Substitutions in a minibinder against a DUF4240 domain-containing protein

The target is a DUF4240 domain-containing protein from Myxococcota.

Target sequence: MLERLLRALTPEDVAGFAHIFETLHARAYRWDLWHAAYVIEGGCSDDGFTDFRSGLIGLGREVFENALRDPLTLARLSGDSAFSQEGMRYAARRAYERITGRRLAVDVARAIEPAGEQLDEEVFLRKYAELERRFGPR

Starting binder sequence: ASERIRAIRERLREVGKGLDPEELEELARDAMVILFLASLAIGDPWDPEFDAVASGPEPSVEAMMRYGLGFDEEEVAEYRRRR

This is the structural model for those sequences.
Amino acid sequence: MLERLLRALTPEDVAGFAHIFETLHARAYRWDLWHAAYVIEGGCSDDGFTDFRSGLIGLGREVFENALRDPLTLARLSGDSAFSQEGMRYAARRAYERITGRRLAVDVARAIEPAGEQLDEEVFLRKYAELERRFGPR
Amino acid sequence: ASERIRAIRERLREVGKGLDPEELEELARDAMVILFLASLAIGDPWDPEFDAVASGPEPSVEAMMRYGLGFDEEEVAEYRRRR
Repeated sequence: MLERLLRALTPEDVAGFAHIFETLHARAYRWDLWHAAYVIEGGCSDDGFTDFRSGLIGLGREVFENALRDPLTLARLSGDSAFSQEGMRYAARRAYERITGRRLAVDVARAIEPAGEQLDEEVFLRKYAELERRFGPR
Repeated sequence: ASERIRAIRERLREVGKGLDPEELEELARDAMVILFLASLAIGDPWDPEFDAVASGPEPSVEAMMRYGLGFDEEEVAEYRRRR
């Protein structure tokens, strides 16, 4: 449990974790990743994409960095991989408040729109067909 | 690894001591995530062996216990005996 571990760290380290998590989250706010999430999950709302990006961070450095470069690299993962992670985004804020009694402010700039090109559905379904075959809903 | 990274790992180790095998599996995975983000925040070079484990597909639970939670050989061996 991520929050349990974070509560054992200093407030400075917890705040650093929260800032980097939000920075990575913002970096992953991209149309190509959203299209992949849509294909993997059989549709993907704004909130669904938020949880998908948290899940990518939770899969570790190489998976995250490769997915940013090319979402098709996710096809290398096991067919039973889970991508969505609810609540992970706020674990550090909860830990910080538990340690200090104060709320943590995380000031990371957020784009209004995802980076990159939004594709038509028929186009991105073809582009990411391998992800649908491997992970798509039945 | 920097002194800050080693201090973080030692604190994570203390959380993991004495936990049941099922709890350790989840905790070890989360420890790897914490250390990944801590290395970015601090900007310290990591142990190349840890980077290989963290970057490899499907690291074993025992590898995550060793490099994420900082468990020694005896602590990993005890987990193995209980699983």

All structures and binding outcomes here come from computation, with nothing measured.

Is tyrosine in place of the binder's Ile8 predicted to improve binding, or is it a liability?

Prediction: It's a serious liability. Ile8, in the first helix, rests against the target's Leu9 and Asp13, while tyrosine keeps only Leu9. The binder's Arg11 and Leu12 both lose touch with Leu9, and Arg11 gives up its hydrogen bond to the target's Ala8 backbone, suggesting that the bulky ring disturbs its neighbours. The starting design remains the parent, the best so far and the basis of the next variant.

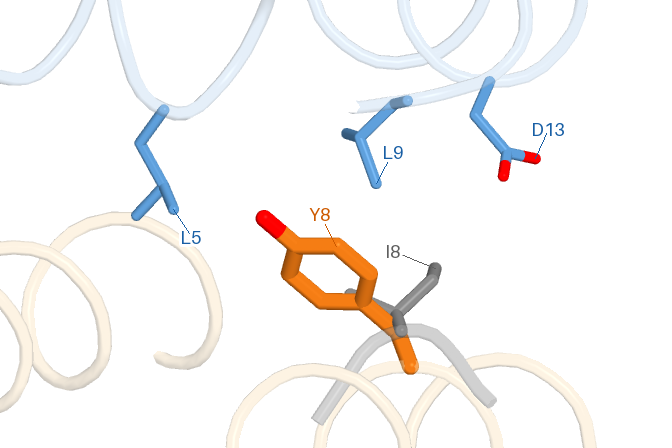
Tyrosine (orange) in place of Ile8 (gray), with target Leu5, Leu9 and Asp13 in blue. In every panel, a dashed line is a polar contact in that particular model; only those that persist from model to model count as bonds in the text.

Does the variant with valine in place of Leu12 enhance predicted binding?

Prediction: No, binding is essentially unaltered. Leu12, also in the first helix, touches the target's Leu5 and Leu9. The shorter valine reaches only Leu5, but it is still hydrophobic, which may be enough here. The parent keeps leucine.

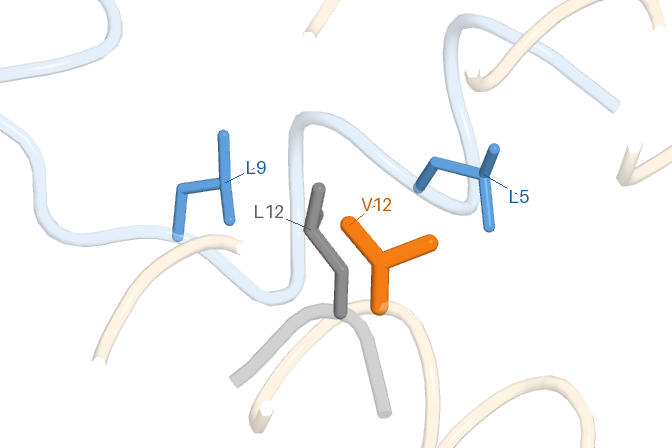
Valine in place of Leu12, with target Leu5 and Leu9.

Is the target expected to be bound less tightly with alanine in place of Ile34?

Prediction: Yes, far less tightly. From the second helix, Ile34 nestles among the target's Leu2, Leu5, Leu6 and Phe17. Alanine's methyl group only grazes Leu2 and Phe17, probably leaving this hydrophobic pocket underfilled. Isoleucine stays.

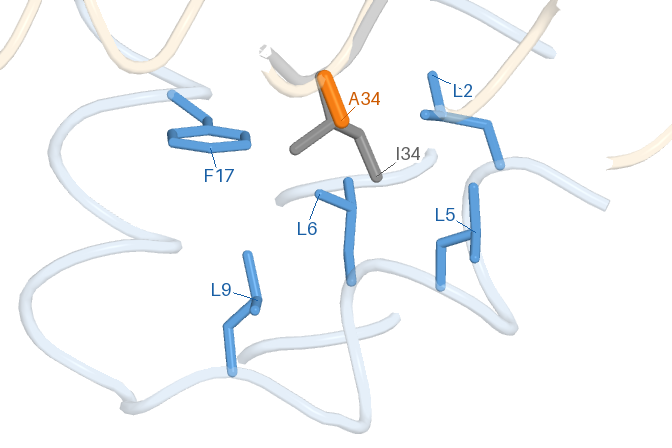
Alanine in place of Ile34, with target Leu2, Leu5, Leu6 and Phe17.

Would alanine in place of Ser2 be worth keeping for predicted binding?

Prediction: Not especially; binding barely changes. Neither residue makes a lasting target contact from this loop at the start of the binder. Some contacts shift elsewhere, including loss of the salt bridge from binder Asp51 to target Arg61, with little net effect. The parent is unchanged.

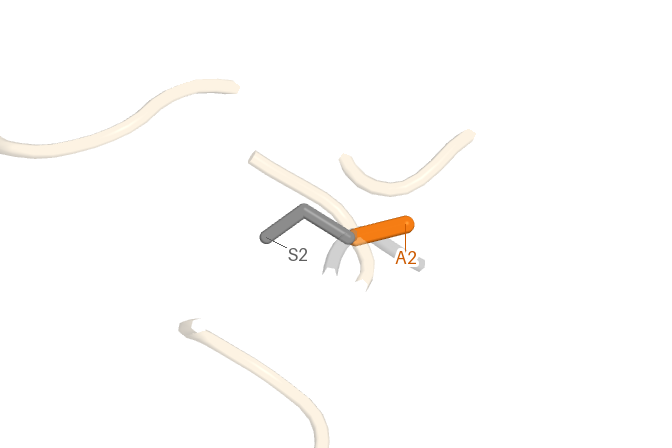
Alanine in place of Ser2, with no target residue near enough to draw.

How does aspartate in place of Val15 change modelled binding?

Prediction: It erodes binding. Val15, in the first helix, lies against the target's Arg4 and Leu5. Aspartate retains only Leu5 and forms no salt bridge with Arg4. A charge beside a leucine, with no partner to offset it, is a plausible cost. The substitution is dropped.

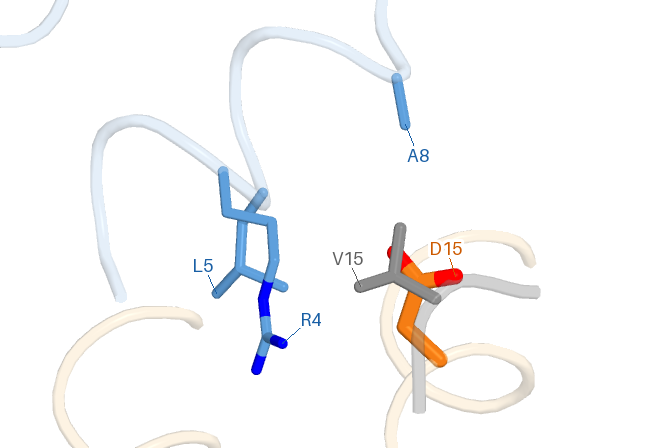
Aspartate in place of Val15, with target Arg4, Leu5 and Ala8.

Does alanine in place of Leu27 improve computed binding, or is it a liability?

Prediction: It improves binding. This second-helix position trades contact with the target's Leu5 for contact with its Met1. The binder's Leu19 also reaches Met1, and its Glu58 gains a hydrogen bond to the target's Ser78 backbone, though binder Val15 loses target Arg4. The smaller side chain may let the target's amino terminus settle more comfortably. This variant becomes the parent.

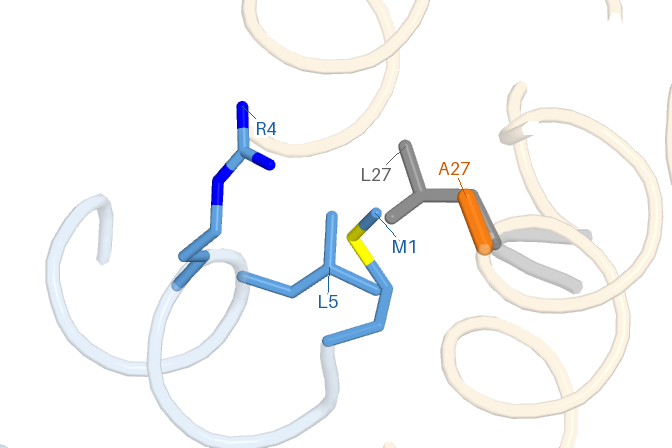
Alanine in place of Leu27, with target Met1, Arg4 and Leu5.

Is the variant with tyrosine in place of Ile34 expected to enhance binding?

Prediction: No, it reduces binding sharply. Tyrosine keeps the target's Leu6 and Phe17 and reaches Leu9, but gives up Leu2 and Leu5. Its long, flat side chain seems a poor match for the space isoleucine fills. The parent stands.

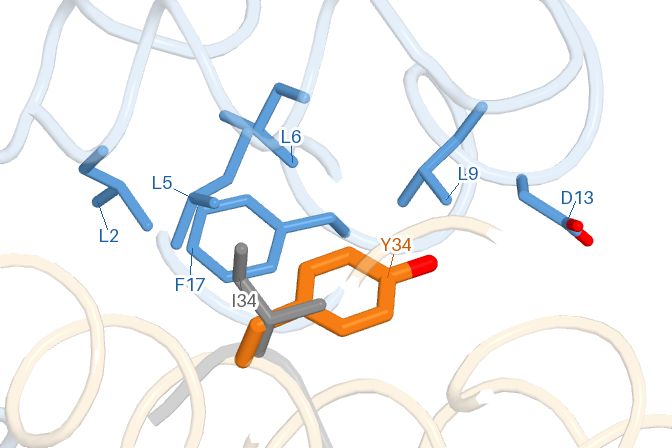
Tyrosine in place of Ile34, with target Leu2, Leu5, Leu6, Leu9 and Phe17.

Is the target predicted to be held less tightly with leucine in place of Ile8?

Prediction: No, about equally tightly. Leucine meets the target's Leu9 and Asp13 just as isoleucine does, so an aliphatic side chain of this size appears to serve with either branching pattern. Ile8 is retained.

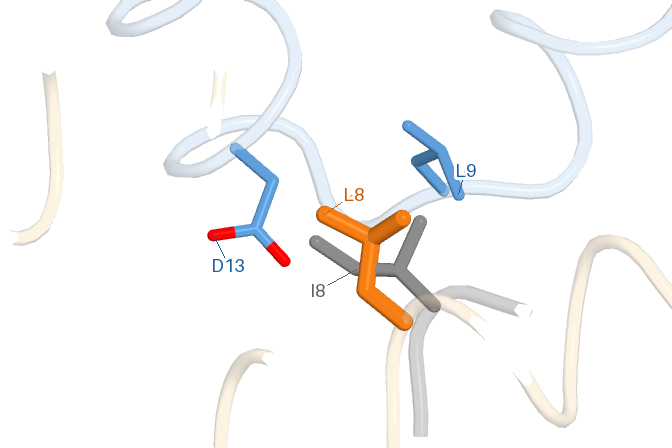
Leucine in place of Ile8, with target Leu9 and Asp13.

If phenylalanine in place of Ile8 were adopted, would modelled binding justify keeping it?

Prediction: No, binding declines with it. The ring preserves contact with the target's Leu9 and Asp13, but the binder's Leu12, Val33 and Leu37 lose the target's Leu9, Phe17 and Ile57, respectively. Together with the tyrosine and leucine results, this suggests that aromatic bulk fits poorly here. The variant is set aside.

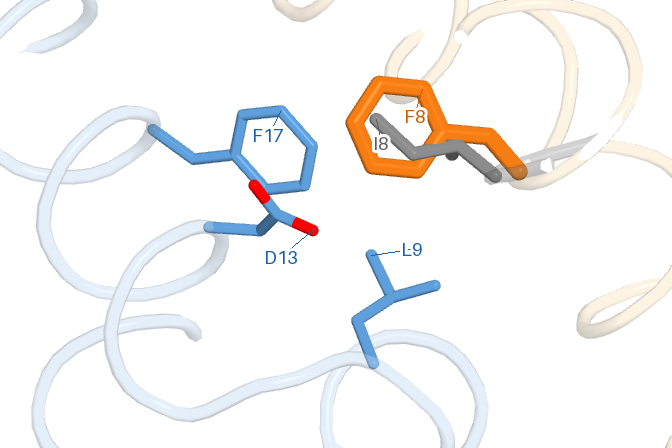
Phenylalanine in place of Ile8, with target Leu9, Asp13 and Phe17.

What does phenylalanine in place of Ile34 do to predicted binding?

Prediction: It erodes binding severely. Phenylalanine still touches the target's Leu2, Leu5, Leu6 and Phe17, so its own contacts do not explain the drop. Nearby, binder Val33 loses target Phe17 and binder Ala41 loses target Gly16, hinting that the ring shifts how the helix sits. Ile34 remains.

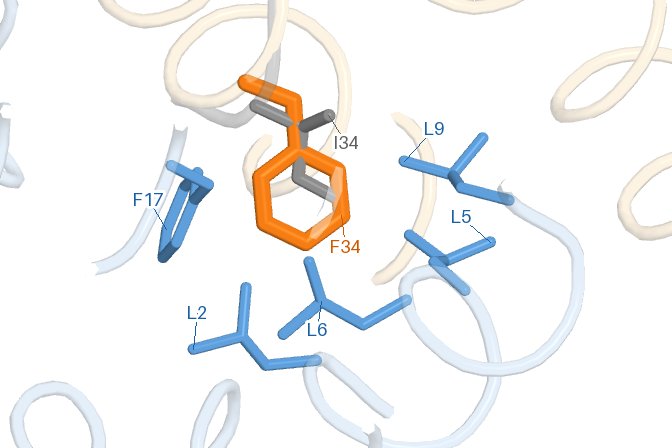
Phenylalanine in place of Ile34, with target Leu2, Leu5, Leu6 and Phe17.

Is tryptophan in place of Phe36 expected to help binding, or to be a liability?

Prediction: It improves binding. Phe36, in the second helix, lies against the target's Leu24, Gly60 and Arg61. Tryptophan keeps these and adds Ile57 and Phe64, so its larger ring probably covers this mostly hydrophobic patch more fully. The gain comes even though binder Glu58 loses its hydrogen bonds to target Ser78. Trp36 joins Ala27 in the parent.

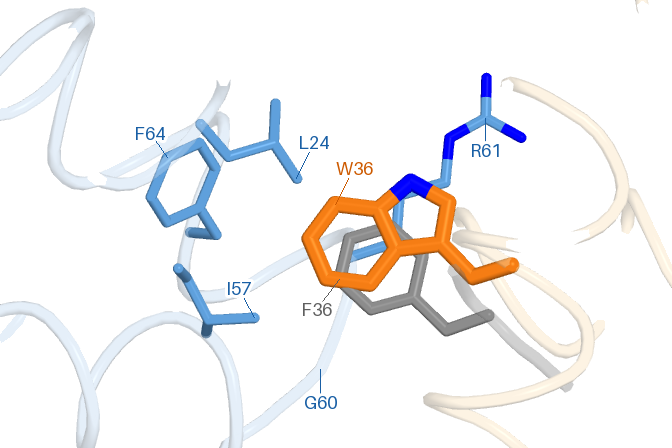
Tryptophan in place of Phe36, with target Leu24, Ile57, Gly60, Arg61 and Phe64.

Does the variant with isoleucine in place of Pro57 enhance computed binding?

Prediction: No, binding is about the same. This loop proline only brushes the target's Glu62, whereas isoleucine settles against Glu62, Val63, Arg76 and Leu77. Neighbouring binder residues gain hydrogen bonds too, and the contacts do not explain why no benefit follows. Proline stays.

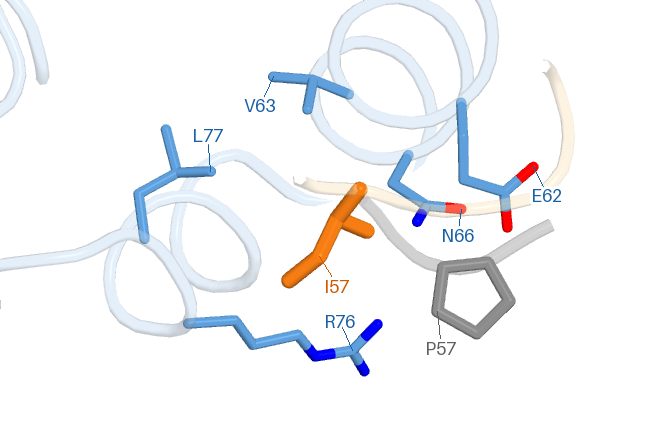
Isoleucine in place of Pro57, with target Glu62, Val63, Arg76 and Leu77.

Will the modelled hold on the target loosen with methionine in place of Val33?

Prediction: No, it stays about as tight. Val33, in the second helix, touches the target's Phe17 and Gly58. Methionine keeps Gly58 and exchanges Phe17 for Leu2, Ile57 and Met88. The cost of ordering a flexible side chain may cancel its extra reach. The parent keeps valine.

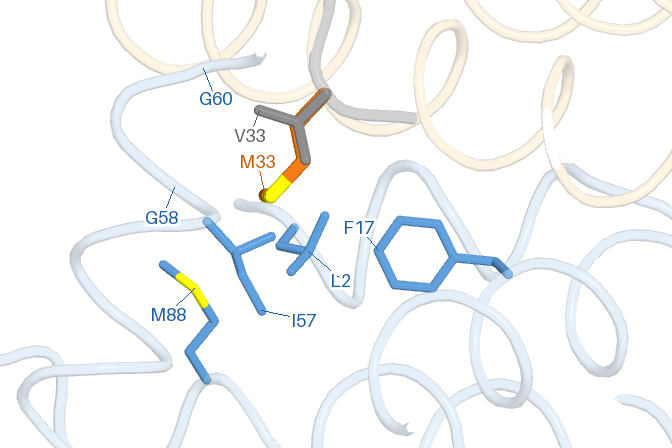
Methionine in place of Val33, with target Leu2, Phe17, Ile57, Gly58 and Met88.

Would glutamate in place of Asp51 be worth adopting for predicted binding?

Prediction: Not especially; binding hardly moves. From the third helix, either acid forms a salt bridge with the target's Arg61, a pairing that apparently tolerates the added length. Aspartate is kept.

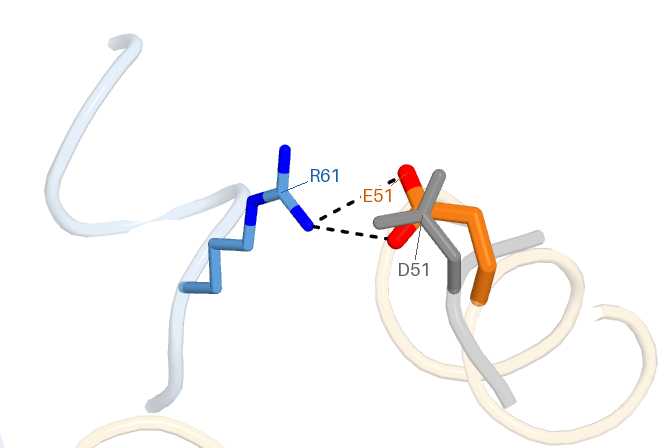
Glutamate in place of Asp51, with target Arg61.

How does histidine in place of Leu40 affect computed binding?

Prediction: It leaves binding much as it is. Both side chains lean on the target's Ile20 from the second helix, and this contact seems to accept a more polar ring. The substitution is not carried forward.

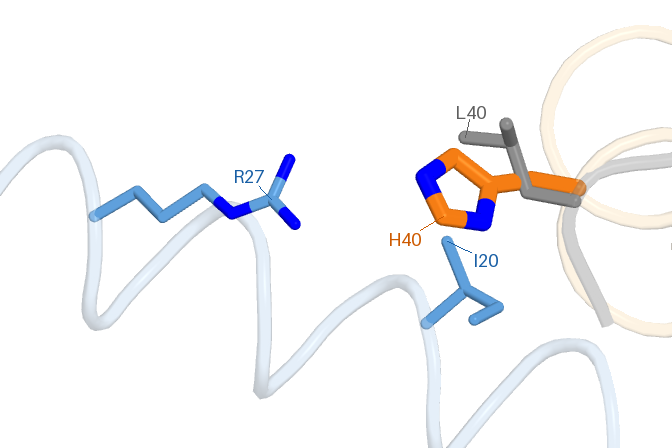
Histidine in place of Leu40, with target Ile20 and Arg27.

Does lysine in place of Ser55 improve modelled binding, or is it a liability?

Prediction: Neither; it's roughly neutral. Ser55, in the third helix, makes only glancing contact with the target's Arg61 and Glu62. Lysine brings a positive charge close to Arg61, but its flexibility and the surrounding water may soften the repulsion. Serine remains.

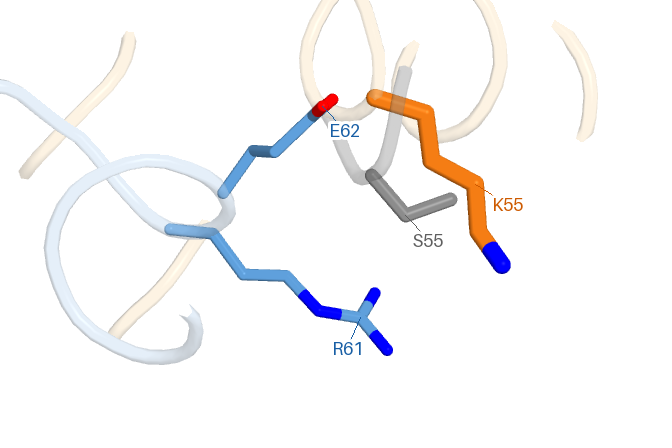
Lysine in place of Ser55, with target Arg61 and Glu62.

Is the variant with tyrosine in place of Leu37 predicted to enhance binding?

Prediction: No, it greatly reduces binding. Leu37, in the second helix, fits among the target's Phe17, Ile20, Phe21, Leu24 and Ile57. Tyrosine holds on to only Phe17 and Ile20, and binder Ala41 loses target Gly16. The rigid ring and its hydroxyl probably cannot settle into this nonpolar pocket. Leucine stays.

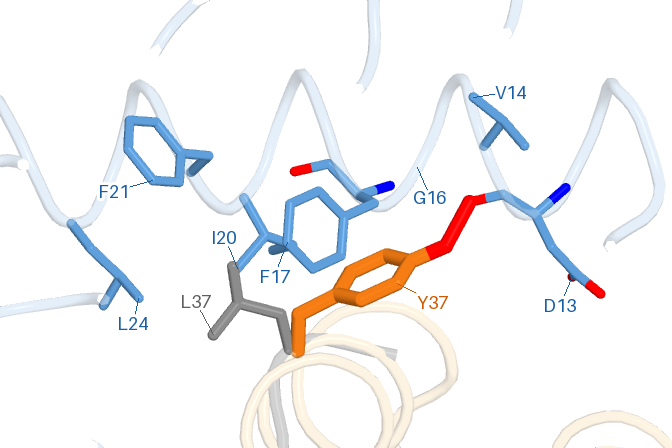
Tyrosine in place of Leu37, with target Phe17, Ile20, Phe21 and Leu24.

Is the target expected to be bound less tightly with glutamine in place of Gly56?

Prediction: No, more tightly. Like glycine, glutamine only skims the target's Glu62 from this loop. Around it, however, the binder's Asp51 backbone and Ser55 gain hydrogen bonds to target Arg61, and binder Pro57 closes against Glu62. The benefit may be indirect, with a less flexible backbone steadying the loop. This variant becomes the parent.

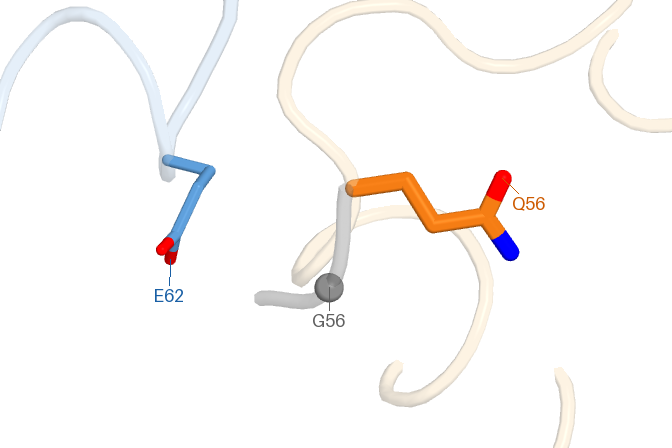
Glutamine in place of Gly56, with target Glu62.

The best design overall carries alanine in place of Leu27, tryptophan in place of Phe36 and glutamine in place of Gly56. It is predicted to bind far better than the starting design, and its interface is modelled with confidence.

Final binder sequence: ASERIRAIRERLREVGKGLDPEELEEAARDAMVILWLASLAIGDPWDPEFDAVASQPEPSVEAMMRYGLGFDEEEVAEYRRRR

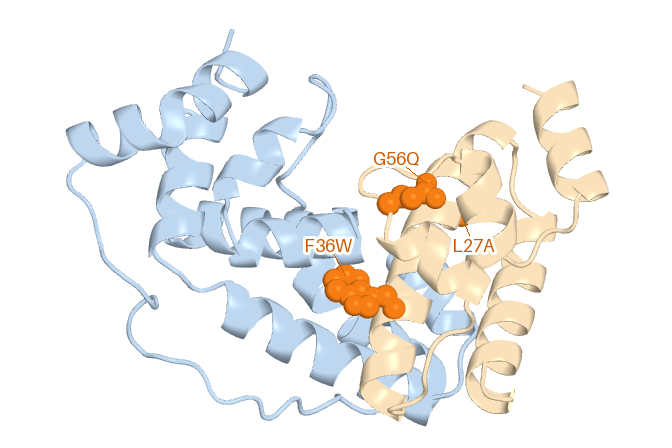
The final complex, with the target pale blue, the binder pale orange and its Ala27, Trp36 and Gln56 side chains as orange spheres.

What does this target want from a binder? The predictions favor a closely fitted hydrophobic face on the binder's second helix: isoleucine at 34 against the target's Leu2, Leu5, Leu6 and Phe17, leucine at 37 in the adjoining pocket, and tryptophan at 36 reaching the target's Ile57 and Phe64. They also favor a small alanine at 27 beside the target's Met1. The first helix supports this face with isoleucine or leucine at 8, leucine or valine at 12, and valine at 15. Near the target's Arg61 and Glu62, either acid serves at binder position 51, and glutamine is preferred to glycine at 56.

The predictions argue against aromatic rings at binder positions 8 and 34, alanine at 34, tyrosine at 37 and aspartate at 15. Positions 33, 40, 55 and 57 tolerate the substitutions tried, but the wider contact available at 33 and 57 brings no clear predicted gain.